User: The target is a DUF7226 domain-containing protein, possibly just one domain of it: MDTSDFLQADDIYKVILVPSAVDKGFKTDDEIEKFIGVDSAGRQGRYYRLAAEKFGLVFNENNLSTLTVEGQNFVALEDNSSKINFIANIMHRTELFSQAIKYLGGANPKPSLTDLKDWFVQRYPGSENTAERRFSTFEKYLRATRFI
The starting binder is a 94-residue minibinder: SSSSEEAELEAELERLREELLSKQQRVLERVARAREREAEANGEDVDDEDSPGARRVRRKYAPERKAMRKAAAEYKKAGVRGRIRVVRALKRAL

Co-folded model of the target and the binder:
């Protein structure tokens, strides 16, 4: 797996706002950043858009994001619980998350958080220090979707 | 009845969307890997969307992106039968 498979957007509840931002006409990374309520001169807007794009909810061309078919179905959901469940279903179909979910469900005894961190760090192609920061984000997604 | 037929169409659409999601995720993963390989091979910043490598990857996967944009626009306007047709067409294109 490449570093592009590892998400940097820490707050899944802001990730779920990205398709809504795009639906309302906030389509550049700067506009998305302002809509979702982060202030980083465009850097965080890019990370949150990349996460939404990784989940197949938007796609970006020349700093202009548009909704996919699934992005349109996503924004039609009425509450955050339904949107989180939608992302959980997508996670079963992404390489990194599906491997982690399989690991968590297939091991006996059930892996500890330390075991999961070690599992993750072994797969991260960069430095161990960077891997630990990326694991923090990864763990938040798994907790929000209740896989852990 | 009409109500029962609509329920069957909604169930078929749901099934097709699950299949589309799997195909779409595989395409998105191929794009990401191609981008990373281009960046590494050419000493490019993977986040630089204007690099030659980024442009080559966009061109390579332009048909898939065009199909996804067209499908999204048509899906928004369509009823359930139209949505089934759109999803089937996009699945074939991906």
């Amino acid at each position: 797996m490449d570093t592009s498979d590892f998400l940097q957007a820490d707050d899944i509840y802001k990730v779920i706002l990205v398709p809504s931002a795009v639906d309302k006409g906030f389509k550049t990374d700067d506009e998305i950043e302002k809509f979702i309520g982060v202030d980083s001169a465009g850097r965080q807007g890019r990370y949150y858009r990349l996460a939404a794009e990784k989940f197949g909810l938007v796609f970006n061309e020349n700093n202009l994001s548009t909704l996919t078919v699934e992005g349109q179905n996503f924004v039609a959901l009425e509450d955050n619980s339904s949107k989180i469940n939608f992302i959980a279903n997508i996670m079963h179909r992404t390489e990194l998350f599906s491997q982690a979910i399989k690991y968590l469900g297939g091991a006996n005894p059930k892996p500890s958080l330390t075991d999961l961190k070690d599992w993750f760090v072994q797969r991260y192609p960069g430095s161990e220090n960077t891997a630990e920061r990326r694991f923090s984000t990864f763990e938040k997604y798994l907790r929000a979707t209740r896989f852990i | 009845s009409s109500s029962s037929e609509e329920a069957e169409l909604e169930a078929e659409l749901e099934r097709l969307r699950e299949e589309l999601l799997s195909k779409q995720q595989r395409v998105l993963e191929r794009v990401a890997r191609a981008r990373e390989r281009e960046a590494e091979a050419n000493g490019e910043d993977v986040d630089d969307e204007d690099s030659p490598g980024a442009r080559r990857v966009r061109r390579k996967y332009a048909p898939e992106r065009k199909a996804m944009r067209k499908a999204a626009a048509e899906y928004k306007k369509a009823g359930v039968r139209g949505r089934i047709r759109v999803v089937r067409a996009l699945k074939r294109a991906l």
Where does it sit?

Reply: Its first helix runs past target Gly56, Glu70, Ile90 and Arg93. A loop reaches target Arg46, and the second helix covers target Phe59, Glu61 and the stretch from Thr68 to Asn73. All structures and outcomes here are expectations from a prediction model, and real binding may differ.

User: What does Glu36→Arg + Tyr75→Thr do? Binder Glu36 rests against target Asp2, while Tyr75 packs on target Val69 and hydrogen-bonds to Asn73.

Reply: Predicted affinity decreases sharply, and the model finds no reliable pose. Threonine is probably too short to replace the tyrosine ring, but either mutation could be responsible.

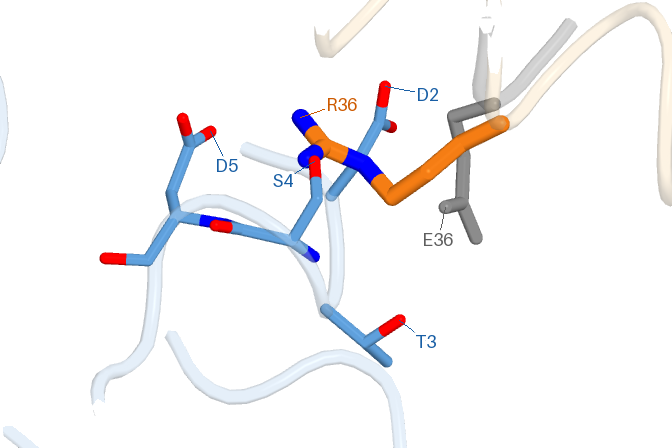
Glu36→Arg overlaid on the parent's pose near target Asp2 and Asp5, with the old side chain gray, the new one orange and target residues blue. Only one of the repeated predictions is pictured each time, with dashes for its possible hydrogen bonds; a bond that most other predictions lack is treated as absent in the text.

User: And Arg69→Asn alone? That binder arginine forms a salt bridge with target Glu61.

Reply: This mutant ranks better and becomes the parent sequence. Asn69 settles against target Phe59, and binder Gln25 picks up target Ile90. A compact, neutral side chain may fit this spot well enough to offset the lost salt bridge.

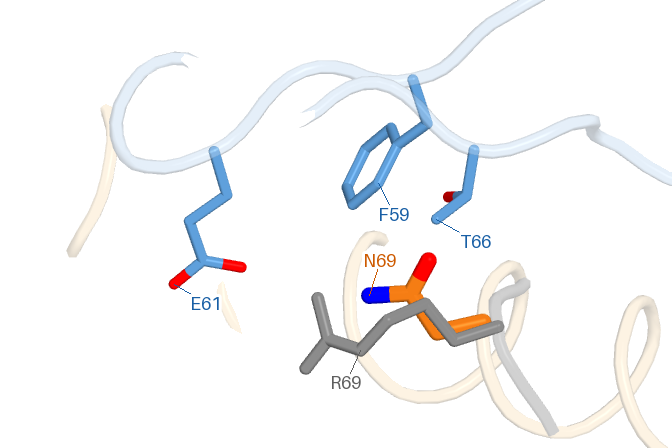
Arg69→Asn with target Phe59, Glu61 and Thr66.

User: Binder Gln24 hydrogen-bonds to the backbone of target Gly56. What about Gln24→Glu?

Reply: The calculation strongly disfavors it. Glu24 only grazes the target, and binder Leu21 and Ser22 lose target Arg93. The likely cause is that glutamine's amide can donate a hydrogen bond to a backbone carbonyl, whereas a carboxylate cannot. The new charge also lies near target Glu70.

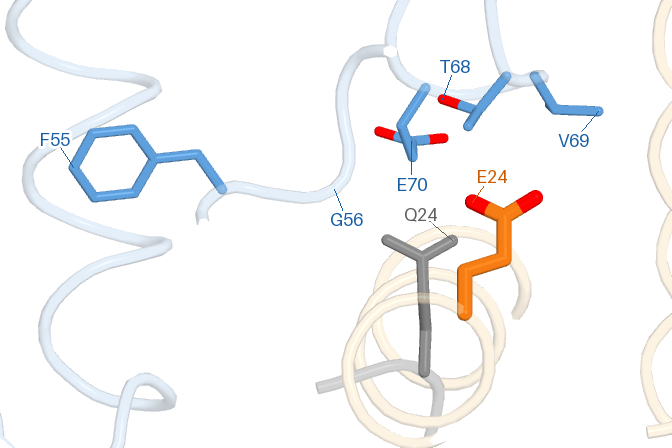
Gln24→Glu beside target Gly56, Thr68 and Glu70.

User: Consider Arg17→Lys + Leu21→Phe + Glu29→Leu. Binder Arg17 pairs with target Glu70 and touches Asn73, Leu21 lies on target Ile90 and Arg93, and Glu29 contacts target Thr94 and Glu95.

Reply: Together they are predicted to weaken binding greatly, leaving no trustworthy pose. Phenylalanine may be too bulky for the leucine's place, though the three effects cannot be separated.

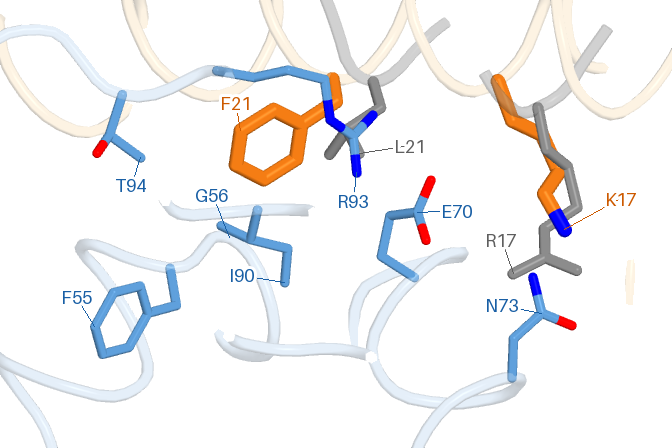
Leu21→Phe and Arg17→Lys near target Glu70, Ile90 and Arg93.

User: How does Glu36→Tyr + Arg65→Gln fare? Binder Glu36 touches target Asp2, and Arg65 only brushes target Phe59, Asn60 and Glu61.

Reply: It ranks worse. Tyr36 still meets target Asp2 and Gln65 remains on the fringe, so the contacts do not explain the decline.

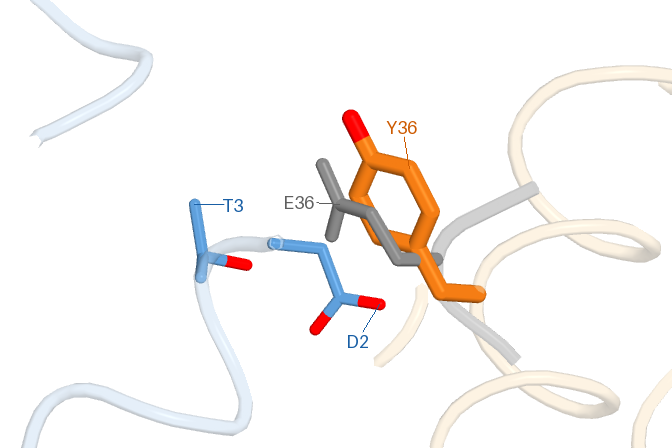
Glu36→Tyr next to target Asp2 and Thr3.

User: Take Ser22→Glu + Gln25→Leu + Glu49→Gln. Binder Ser22 hydrogen-bonds to target Arg93. Gln25 bonds to the backbone of target Lys54 and touches Ile90 and Arg93, while Glu49 pairs with target Arg46 and Arg49.

Reply: Predicted affinity increases, and all three enter the parent sequence. Glu22 makes a salt bridge with target Arg93, Leu25 nestles against target Phe55, Ile90 and Arg93, and Gln49 moves to hydrogen-bond with target Asn60, Asn62 and Asn63. Pairing the arginine's charge while covering the nonpolar surface beside it plausibly helps, but no single mutation can claim the gain.

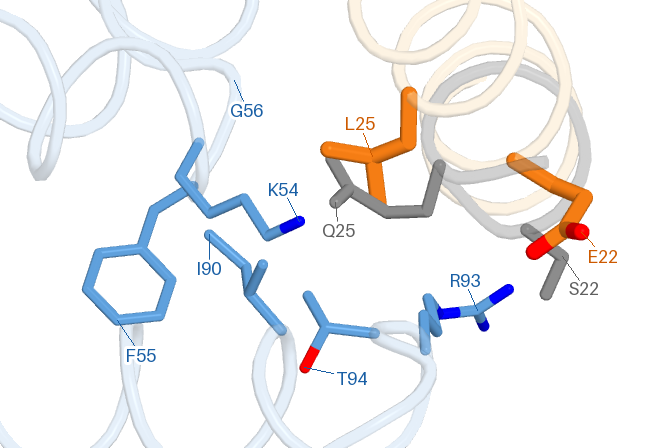
Gln25→Leu and Ser22→Glu with target Phe55, Ile90 and Arg93.

User: What about Leu28→Arg + Arg65→Asn + Asn69→Met? In this parent, binder Leu28 touches target Phe59, Arg65 lies on Phe59 and pairs with target Glu61, and Asn69 hydrogen-bonds to target Thr66.

Reply: The ranking hardly moves, so the parent stays. Arg28 gains a salt bridge with target Glu53, Asn65 hydrogen-bonds to Glu61 and Met69 rests on Phe59. Binder Leu25, however, loses target Phe55 and Ile90, so gains and losses may cancel.

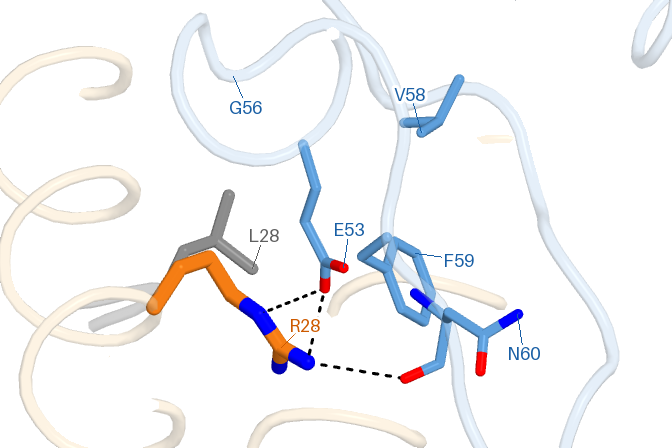
Leu28→Arg near target Glu53, Phe59 and Asn60.

User: And Glu18→Ile + Arg65→Gln? Binder Glu18 has only marginal contact with target Arg93, while Arg65 engages target Phe59 and Glu61.

Reply: This pair is heavily disfavored by the calculation, with no dependable pose. Gln65 has now appeared in two poorer mutants, which makes it a suspect, but it has a companion mutation each time.

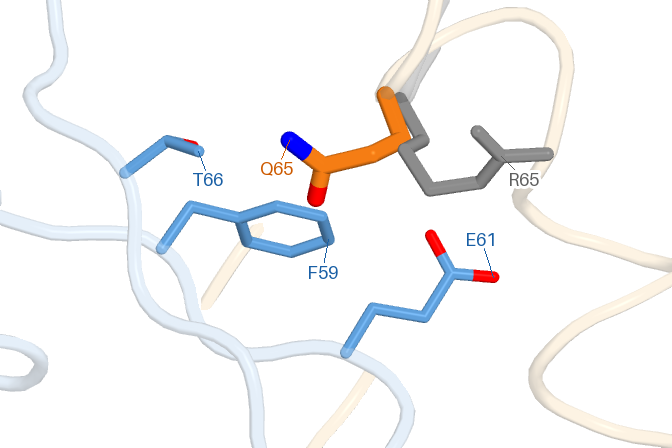
Arg65→Gln overlaid on the parent's pose by target Phe59, Glu61 and Thr66.

User: What happens with Leu21→Ala + Gln49→Asp + Arg58→Glu? Binder Leu21 touches target Glu70 and Arg93, Gln49 bonds to target Asn60, Asn62 and Asn63, and Arg58 pairs with target Glu61.

Reply: The mutant ranks far worse. Ala21 keeps only Glu70, Asp49 switches to target Arg46, and Glu58 puts a negative charge beside Glu61. Binder Gln24 also loses its bond to target Gly56. Charge repulsion and thinner packing could both contribute.

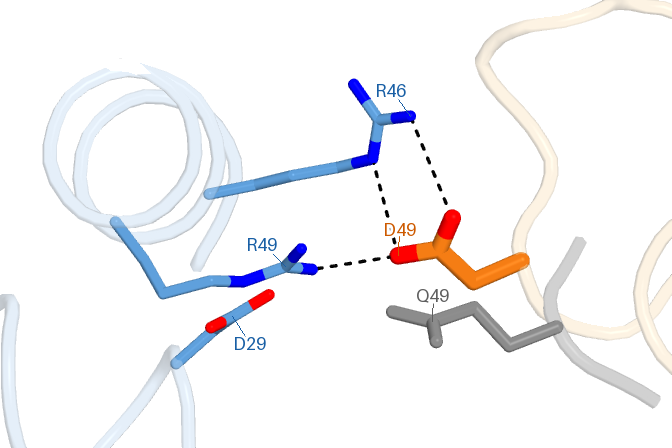
Gln49→Asp near target Asp29, Arg46 and Arg49, with the parent binder overlaid on the new pose.

User: How about Arg17→Leu + Lys76→Gln? Binder Arg17 forms a salt bridge with target Glu70, and Lys76 forms one with target Asp23.

Reply: Predicted affinity is essentially unchanged, and the parent is kept. Leu17 scarcely reaches the target, and residue 76 hydrogen-bonds to target Gln72 through its backbone. Binder Glu18 and Leu21 regain target Asn89 and Ile90, respectively. Both salt bridges seem dispensable, perhaps because those contacts compensate.

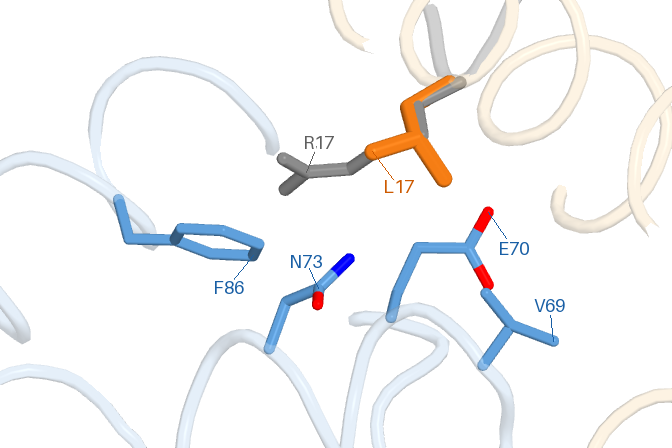
Arg17→Leu beside target Val69, Glu70 and Asn73.

User: Consider Leu25→Ile + Arg58→Glu. Binder Leu25 sits against target Phe55, Ile90 and Arg93, and Arg58 pairs with target Glu61.

Reply: A steep drop in affinity is predicted, and the model cannot place the binder with confidence. Glu58 recurs from another badly ranked mutant, consistent with repulsion from Glu61. Isoleucine branches close to the backbone and might also fit less well than leucine.

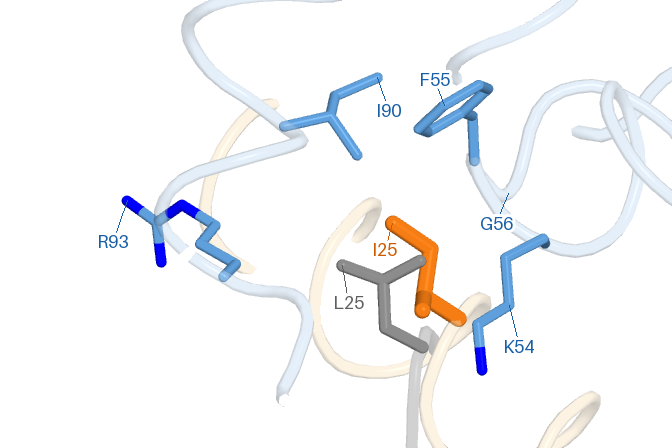
Leu25→Ile overlaid on the parent's pose near target Phe55, Ile90 and Arg93.

User: What does Arg65→Ile + Lys76→Ser do? Binder Arg65 contacts target Phe59 and Glu61, and Lys76 contacts target Asp23 and Gln72.

Reply: The calculation has no real preference, so neither is adopted. Ile65 packs against Phe59 and Glu61 without a salt bridge, and Ser76 bonds to Gln72 through its backbone. Position 65 apparently can do without a positive charge.

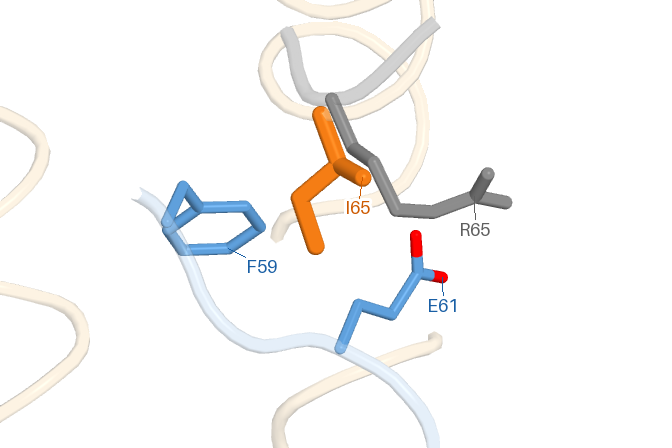
Arg65→Ile against target Phe59 and Glu61.

User: And Leu20→Phe + Arg65→Lys + Ala72→Gly? Binder Leu20 touches target Val69, Arg65 lies across target Phe59 and Glu61, and Ala72 rests on target Thr68.

Reply: These are predicted to weaken binding. Phe20 finds no lasting contact, Lys65 keeps Phe59 but exchanges Glu61 for the backbone of target Asn60, and Gly72 leaves Thr68. Lost packing may be the cost, along with glycine's tendency to loosen a helix.

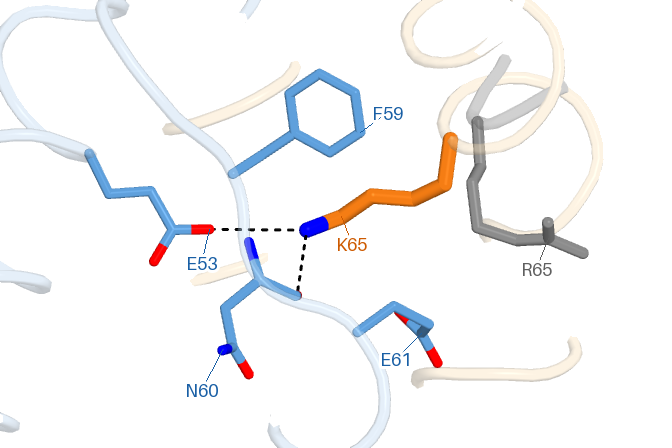
Arg65→Lys with target Phe59, Asn60 and Glu61.

User: Binder Met68 packs against target Phe59. What about Met68→Lys?

Reply: It ranks much worse, and no convincing pose emerges. As the only mutation, it accounts for the drop. Methionine offers the aromatic ring a flexible, nonpolar partner, and a charged tip is probably costly to bury there.

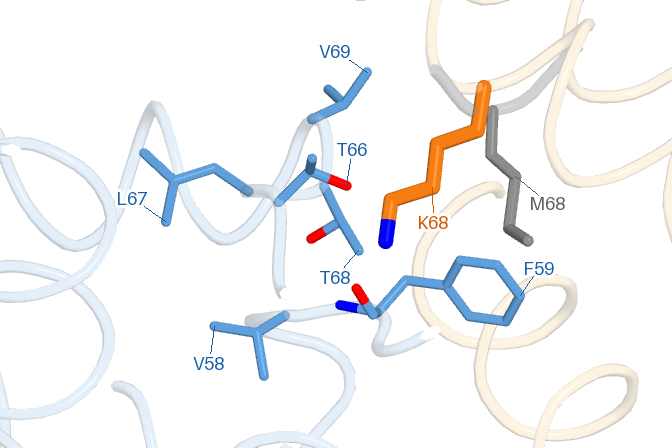
Met68→Lys overlaid on the parent's pose near target Phe59, Thr68 and Val69.

User: What about Arg65→His + Asn69→Arg? Binder Arg65 touches target Phe59 and pairs with Glu61, while Asn69 hydrogen-bonds to target Thr66.

Reply: The calculation favors this mutant, making it the parent sequence. His65 packs against Phe59 and Glu61, and Arg69, the starting residue restored, takes over the salt bridge. Since removing Arg69 helped when position 65 was arginine, one arginine near Glu61 may suit the site better than two. Histidine's own share remains uncertain.

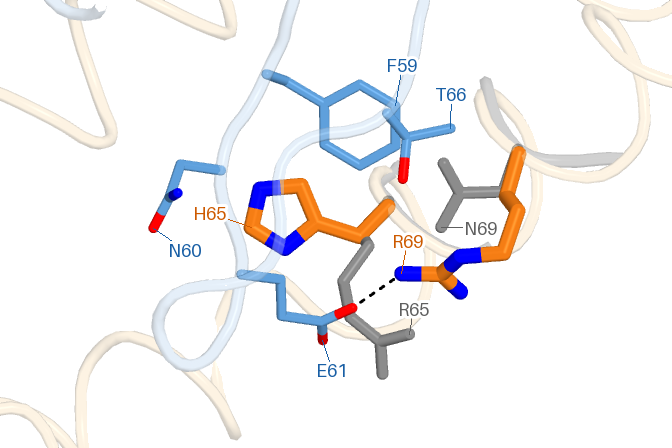
Arg65→His and Asn69→Arg with target Phe59, Glu61 and Thr66.

User: Binder Met68 still lies on target Phe59. How does Met68→Glu compare?

Reply: Predicted affinity decreases. Glu68 touches target Phe59 and Thr68 and hydrogen-bonds to the backbone of Val69, but binder Gln24 loses target Gly56 and Thr68. With both charges disfavored, position 68 appears to prefer a nonpolar side chain.

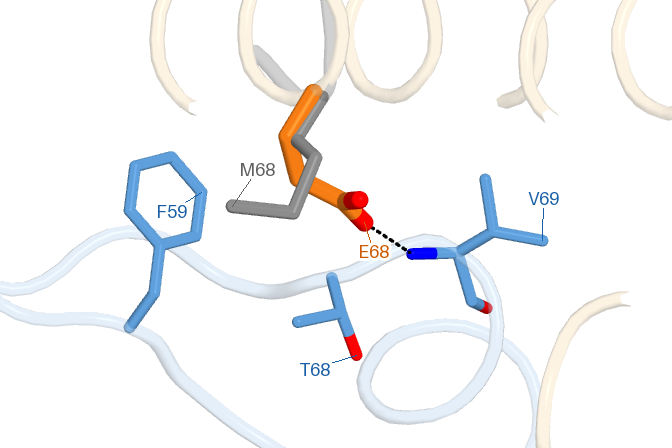
Met68→Glu beside target Phe59, Thr68 and Val69.

User: Take Glu18→Ala + Asp47→Ile + Arg58→Leu. Here binder Glu18 pairs with target Arg93, Asp47 pairs with target Arg46, and Arg58 touches target Glu61 and hydrogen-bonds to Asn62.

Reply: It ranks about level with the parent, which stays. Ala18 hardly meets Arg93, but Ile47 still leans on Arg46 and Leu58 on Glu61 and Asn62. Binder Leu28 adds contacts with target Glu53 and Phe59. Packing seems able to stand in for these polar bonds.

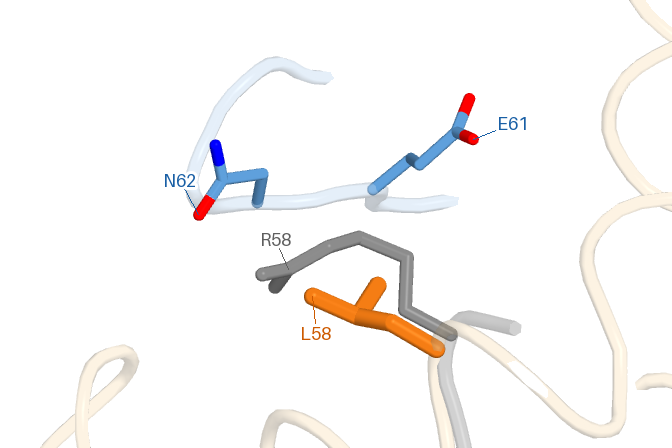
Arg58→Leu against target Glu61 and Asn62.

User: Which design is best overall?

Reply: The one carrying Ser22→Glu + Gln25→Leu + Glu49→Gln + Arg65→His, with position 69 back at arginine. It ranks far better than the start, and its predicted interface is confident.
Its sequence is: SSSSEEAELEAELERLREELLEKQLRVLERVARAREREAEANGEDVDDQDSPGARRVRRKYAPEHKAMRKAAAEYKKAGVRGRIRVVRALKRAL

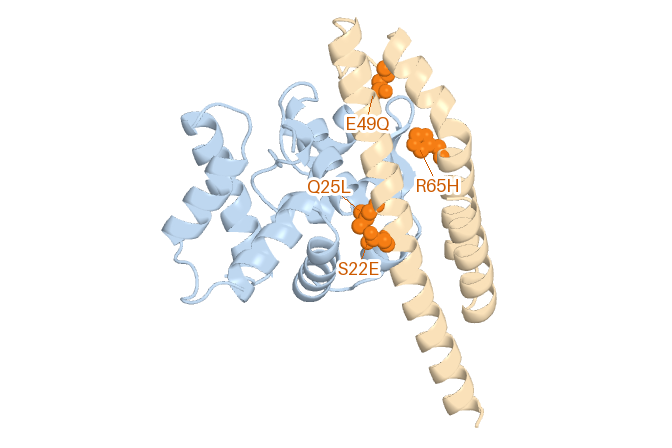
The whole final complex, with the target pale blue, the binder pale orange and side chains that differ from the start as orange spheres.

User: What does this target want from a binder?

Reply: On the first helix, the predictions favor an amide at binder position 24 for the backbone of target Gly56, and Met68 on the second helix for target Phe59. These have the clearest support, since single charged replacements at either position rank worse.

Evidence from combined mutations also favors binder Leu21 and Leu25 against target Arg93 and its neighbors, Glu22 to pair with that arginine, and neutral Gln49 by target Asn62 and Asn63. Binder His65 with Arg69 suits target Phe59 and Glu61. Binder Leu20, Ala72 and Tyr75, which cover target Thr68, Val69 and Asn73, look worth keeping.

The salt bridges from binder positions 17, 18, 47 and 76 appear replaceable. The predictions argue against glutamate at 24, either charge at 68 and, less directly, glutamate at 58 facing target Glu61 or glutamine at 65.